# Side-chain requirements for a minibinder against a bacterial tRNA methyltransferase

A helical methionine, flexible and hydrophobic, lies beside a β-strand and a series of partly charged loops on bacterial tRNA (cytidine(34)-2'-O)-methyltransferase. This enzyme was the target for a 63-residue minibinder. All structures and effects described here are predictions from a structural model, plausible but not verified by experiment.

Target sequence: MIDIVLYQPEIPPNTGNVMRLCANTGARLHLVRPLGFQLTDRAMIRAGLDYRELATVCVHDDWPACTAALGSRRMFAASTRGTMHYADVSYARDDVLLFGSETRGLPSPILESLPADRLIRIPMCAGSRSINLSNSVAVILYEAWRQFGFDGAHHPFGASG

Starting binder sequence: MKDYLDVSGYETLEEALAAAVAFYRENGVEDPYKKLRFMIDTKNGTIYVVLPEVVDAFQKRLQ

Predicted structure:
């Protein structure tokens, strides 16, 4: 499936939503420190549910540690500076989707380290604000999963249809 | 050796990481810092640290 990297995320509910999204899709989640919250932060926990979600997270001390762990895998960075439309990418399994922090985005050195065709954006109407982190992850992750034929998804009508 | 560590009692991520690294290093794991996986129960906030090869089996045990 896809690996998701959140670079120095700041807002607990956003990371909590991304954790649940990864659990729902089979994507693997990576967090690059420093984080703006503790993993035990109550805002990351969805209240009132009777079922248990067990999210798996790899935590990296810094960006070099993260890149070392990911190796030679293709990486696409979501950025408003990107000229590649997210849906124009042909995604492959084990591709990495990289997202910046809520207030600062991704540092210029990281963006500059990637080829221009690996900087992707989600189109917005003129005058729109930036898209929330967890919404951005959902949009791009589900496009990649759609390209994989939603393989692994539960099909209430018997799948082979 | 125990195949998980409960780190829910630590106040900070740094303390939890240090405890997990020490735990796995004492159990013979080379460079454990690069291998740790945090598994978080989103219902109650319990946090476990496991090695990658344990993730699937551990998840099944908790369900």
């Amino acid at each position: 499936m896809i690996d998701i990297v959140l670079y120095q995320p700041e807002i607990p509910p956003n990371t909590g939503n991304v954790m649940r999204l990864c659990a729902n899709t089979g994507a693997r989640l990576h967090l690059v420190r420093p984080l703006g919250f503790q993993l035990t932060d109550r805002a990351m926990i969805r209240a009132g549910l009777d079922y248990r979600e067990l999210a798996t997270v790899c935590v990296h001390d810094d960006w070099p540690a993260c890149t070392a762990a990911l190796g030679s895998r293709r990486m696409f960075a979501a950025s408003t500076r990107g000229t590649m439309h997210y849906a124009d990418v042909s995604y492959a399994r084990d591709d990495v989707l990289l997202f910046g922090s809520e207030t600062r985005g991704l540092p210029s050195p990281i963006l500059e380290s990637l080829p221009a065709d690996r900087l992707i954006r989600i189109p917005m109407c003129a005058g729109s604000r930036s898209i929330n982190l967890s919404n951005s992850v959902a949009v791009i992750l589900y496009e990649a999963w759609r390209q994989f034929g939603f393989d692994g998804a539960h099909h209430p009508f018997g799948a082979s249809g | 050796m125990k195949d998980y560590l409960d780190v829910s009692g630590y106040e900070t991520l740094e303390e939890a990481l240090a405890a997990a690294v020490a735990f796995y290093r004492e159990n013979g794991v080379e460079d454990p810092y690069k291998k740790l996986r945090f598994m978080i129960d989103t219902k109650n906030g319990t946090i476990y640290v496991v090695l990658p090869e344990v993730v699937d089996a551990f998840q099944k045990r908790l369900q």

Each candidate was made from the best design so far, termed the reference, and compared with it. The first reference was the starting binder, which could not be placed reliably on the target.

## The second helix, the first strand and its flanking loops

V to A at position 55, when placed in the second helix of the reference, shifted predicted binding unfavorably. Alanine offers less hydrophobic surface than valine, but neither design had a dependable pose from which to explain the result.

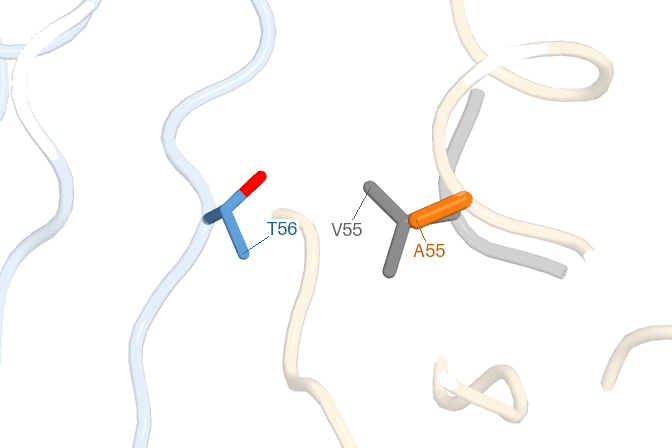
V to A at position 55 is shown with target T56, with the old side chain in gray, the new one in orange and the target residue in blue. Here and below, any dashes link polar atoms that lie close in one sampled model; the discussion ignores those that don't recur across predictions.

The paired replacements D to P at position 41, in the first strand, and N to E at position 44, in the following loop, reduced predicted affinity. Proline generally suits strands poorly, but the placement remained uncertain and the two effects could not be separated.

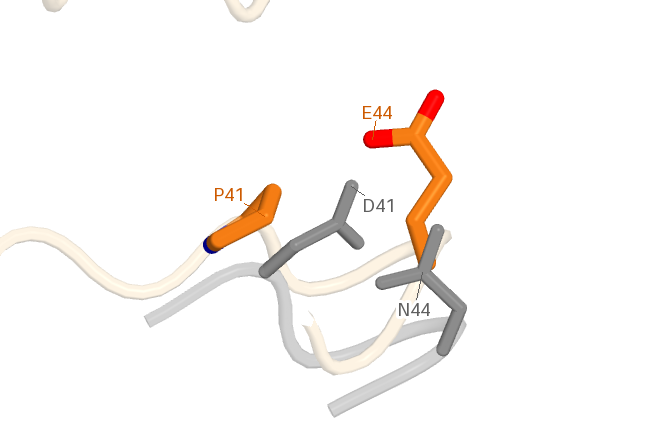
D to P at position 41 and N to E at position 44 are shown with the old binder laid onto the new pose and no target residue close enough to draw.

In the candidate with L to R at loop position 36, modelled recognition of the target was poorer than in the reference. A hydrophobic side chain had become a charged one just before the first strand, although no trustworthy contacts were available for either.

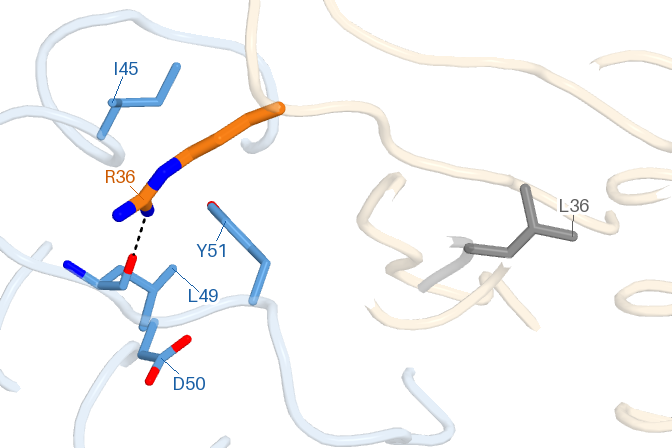
L to R at position 36 is shown with target I45, L49, D50 and Y51, the old binder laid onto the new pose.

Following M to P at position 39, the target was expected to be bound worse than by the reference. Again no settled pose emerged. Proline lacks a backbone amide hydrogen and may have disturbed the first strand. The starting binder remained the reference.

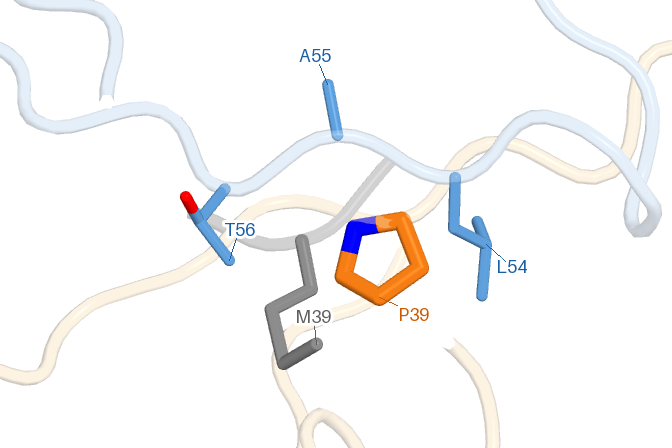
M to P at position 39 is shown with target L54, A55 and T56.

Together, M to I at position 39 and T to L at position 42 produced a large favorable shift in predicted binding. The binder now adopted a well-defined pose. Its strand residue I39 rested on target L54, while L42, in the adjoining loop, lay against target M19, R20, E53 and A55 and formed a main-chain hydrogen bond with E53.

Isoleucine favors strand geometry, and leucine can cover a methionine and the aliphatic parts of charged side chains more fully than threonine. Either could have contributed, since neither was tested alone. This candidate became the reference.

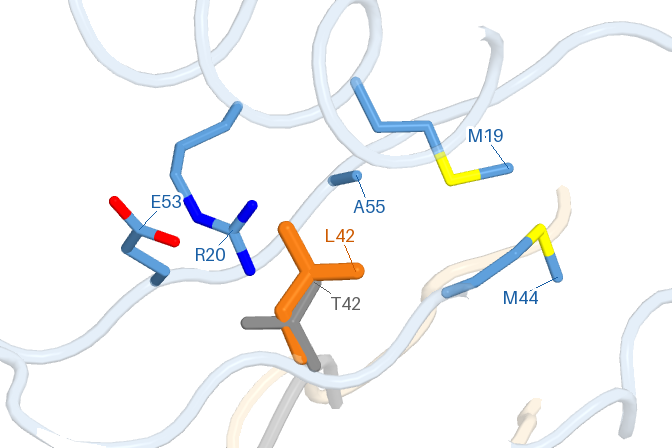
T to L at position 42 is shown with target M19, R20, M44, E53 and A55.

## Along the target strand

The replacement of I by W at position 40 lowered predicted affinity and was discarded. Like isoleucine, tryptophan at this strand position touched target M19 and made a backbone hydrogen bond with A55, and it also reached target L39 and V57. However, binder F38 lost its contact with target L39, and binder T12 and L13 lost theirs with target Q38. The bulky indole probably gained its contacts at the expense of these residues.

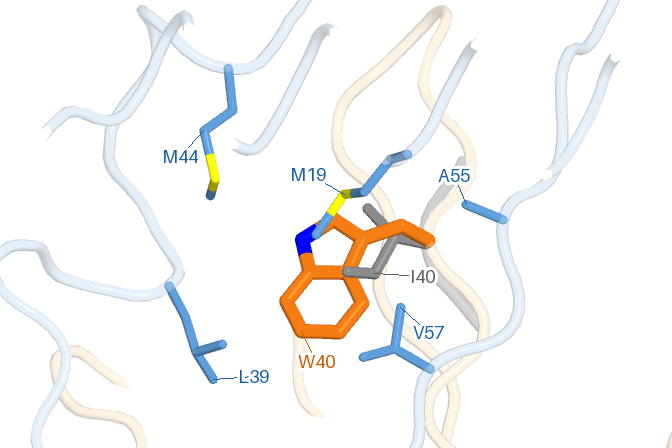
I to W at position 40 is shown with target M19, L39, M44, A55 and V57.

With Q to K at position 59, computed recognition improved over the reference. Both residues, projecting from the second helix, lay against target L54 and hydrogen-bonded to T56, a dual role suited to lysine's long aliphatic chain and terminal amine. Binder L62 gained a contact with target R52, but the unchanged local contacts left the cause uncertain. K59 was carried forward.

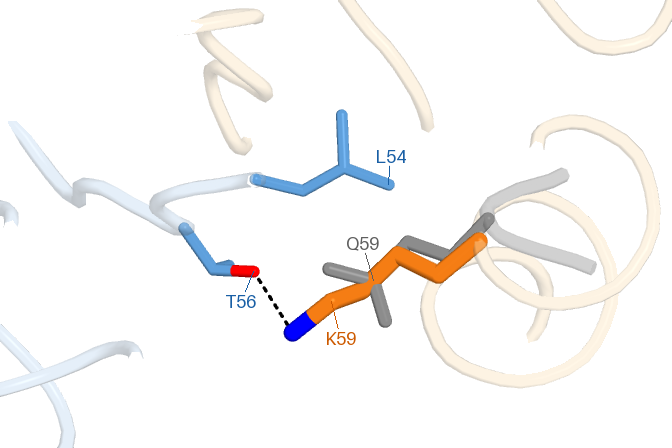
Q to K at position 59 is shown with target L54 and T56.

After R to K at position 37, the target was predicted to be bound less well, and the reference was retained. Arginine in the first strand had rested on target C58, whereas lysine only grazed T56, V57 and C58. Binder I40 gained a contact with target L39, and binder L62 lost its contact with target R52. Looser packing along the target strand may have mattered in this background.

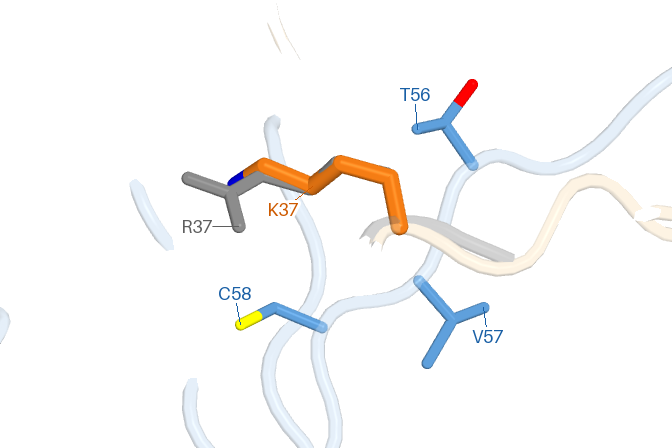
R to K at position 37 is shown with target T56, V57 and C58.

L to F at position 42, introduced into the reference, shifted modelled binding sharply for the worse. Phenylalanine still met target M19, R20 and A55, but lost both the packing and the backbone hydrogen bond with E53. Binder I39 also parted from target L54, and binder D41 lost its packing and salt bridge with target R52. The rigid ring presumably fitted poorly enough to disturb the adjoining strand, and leucine was kept.

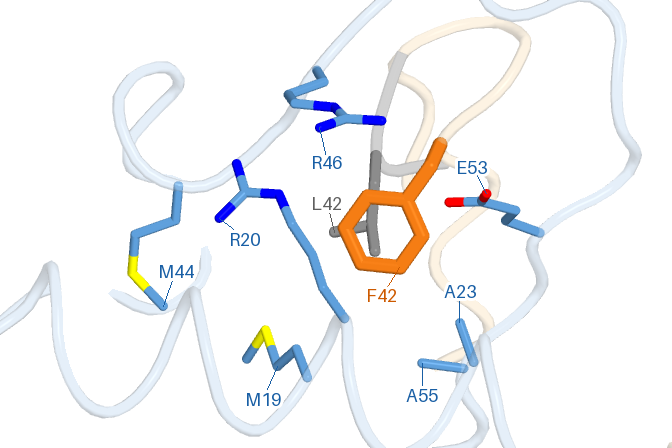
L to F at position 42 is shown with target M19, R20, A23, M44, R46, E53 and A55.

## The polar margins

The replacement of E by D at position 14, in the first helix, enhanced predicted affinity and was adopted. Aspartate preserved the salt bridge with target R33 but no longer packed against it, and binder L62 lost its packing with target R52. A shorter side chain may pay less conformational entropy for the same charge pair, although the contacts alone did not explain the gain.

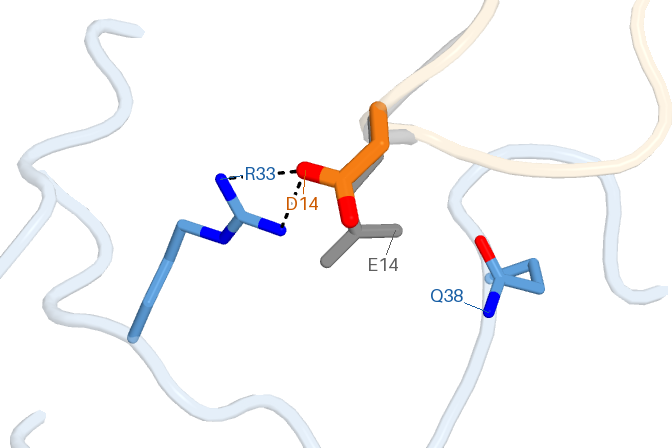
E to D at position 14 is shown with target R33 and Q38.

In the candidate carrying Y to R at binder position 33, predicted recognition was better than in the reference. Tyrosine in this loop had leaned on target D61 and hydrogen-bonded to it. Arginine instead formed a salt bridge with D61 and a hydrogen bond to the backbone of target V59. Its guanidinium group plausibly complemented this acidic margin better than a neutral phenol, and the candidate became the reference.

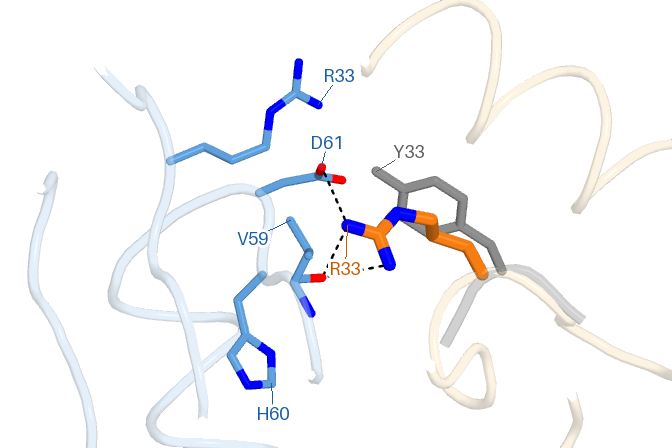
Y to R at binder position 33 is shown with target R33, V59, H60 and D61.

Following T to I at position 12, the target was expected to be bound about as well as before. Both loop residues merely brushed target Q38, so the added hydrophobic surface probably had little to cover. Threonine was retained.

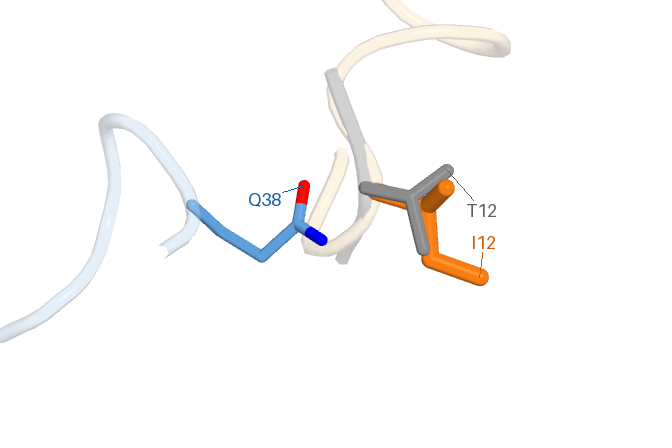
T to I at position 12 is shown with target Q38.

## The first strand, its following loop and the first helix

D to Y at position 41, when placed in the reference, caused a large unfavorable shift in predicted binding. Aspartate had contacted target R52 and L54 from the first strand and formed a salt bridge with R52, whereas tyrosine kept only L54. Binder K43 also lost its packing against target R52, and binder L62 its backbone hydrogen bond to that residue. The carboxylate may therefore have held the arginine in place for other partners. The reference was unchanged.

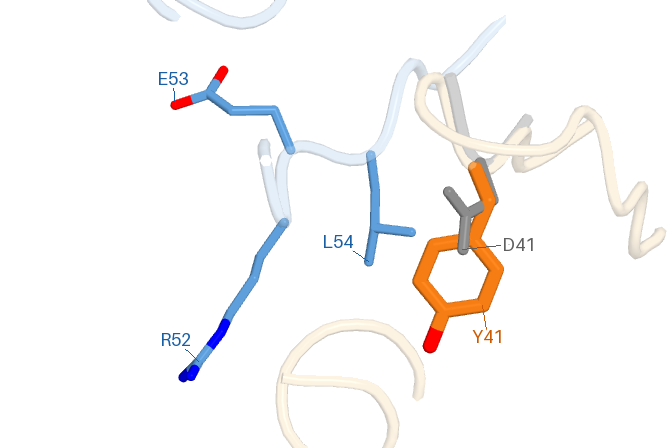
D to Y at position 41 is shown with target R52, E53 and L54.

The replacement of R by K at position 37, now made in a binder containing D14 and R33, was roughly neutral for predicted affinity. This time lysine settled against target T56 as well as C58, the arginine's partner. Its earlier penalty thus appeared to depend on context, perhaps on how closely it met the target strand. Arginine stayed in the reference.

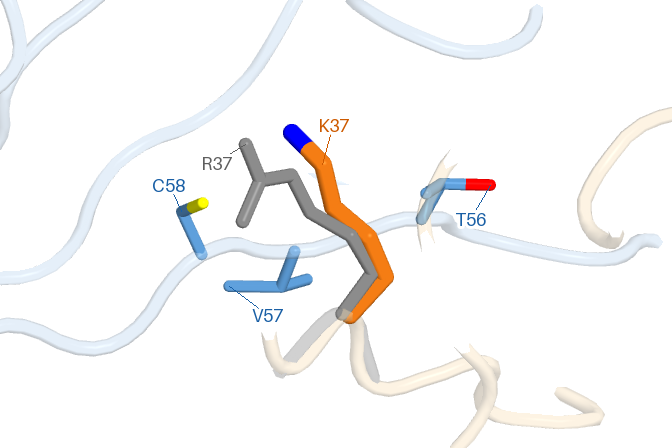
R to K at position 37 is shown with target T56, V57 and C58.

In the candidate with L to H at position 42, modelled recognition was far poorer than in the reference. Histidine touched only target M19, giving up R20, A55 and E53, including the backbone hydrogen bond. Binder R33 also lost its bond to target V59. As with phenylalanine, a flat ring seemed ill suited to this site, and histidine's polarity may have been a further liability. Leucine was again retained.

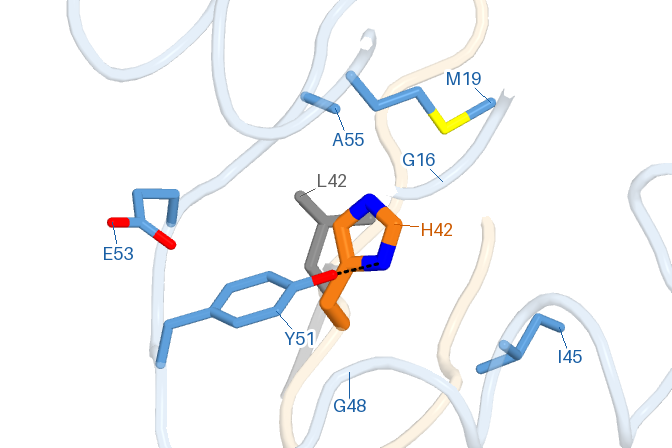
L to H at position 42 is shown with target G16, M19, I45, G48, Y51, E53 and A55.

After A to K at position 22, the target was predicted to be bound about as well as by the reference. Neither side chain made a persistent target contact from this part of the first helix, which probably explained why the added charge was tolerated. The replacement was not adopted.

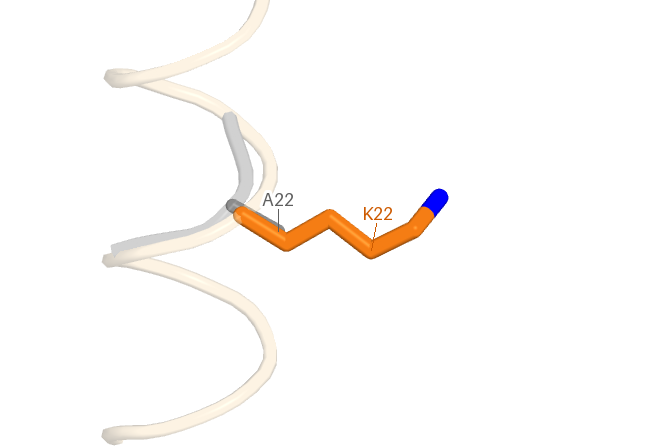
A to K at position 22 is shown with no target residue close enough to draw.

## The interface as a whole

The best design combined E to D at position 14, Y to R at 33, M to I at 39, T to L at 42 and Q to K at 59. Its interface was modelled with confidence, and its predicted binding was far better than that of the starting binder.

Final binder sequence: MKDYLDVSGYETLDEALAAAVAFYRENGVEDPRKKLRFIIDLKNGTIYVVLPEVVDAFKKRLQ

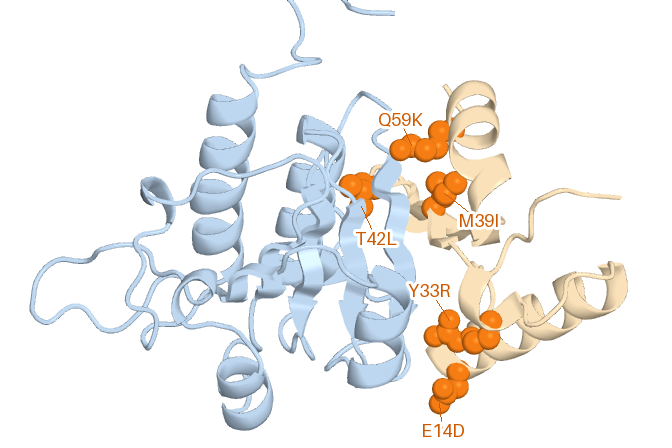
The final complex is shown with the target in pale blue, the binder in pale orange and the side chains that differ from the start as orange spheres.

The predictions favored a binder that paired with the target strand, through backbone hydrogen bonds from binder F38, I40 and L42 to target V57, A55 and E53, respectively. Hydrophobic side chains accompanied this pairing: binder F38 lay on target L39, V57 and V59, binder I39 on target L54, and binder I40 and L42 on target M19. Binder L13 and I47 also covered target L39, although they, like F38, were never varied.

Around this core, the predictions favored an aspartate at binder position 41 for target R52, a short acidic residue at 14 for target R33, an arginine at 33 for target D61, and a lysine at 59 for target L54 and T56. Binder positions 12 and 22 tolerated the changes tried, and lysine at 37 offered no advantage. The changes to avoid were, most strongly, phenylalanine or histidine at 42 and tyrosine in place of the acid at 41, followed by tryptophan at 40 and, on less certain evidence, proline in the pairing strand.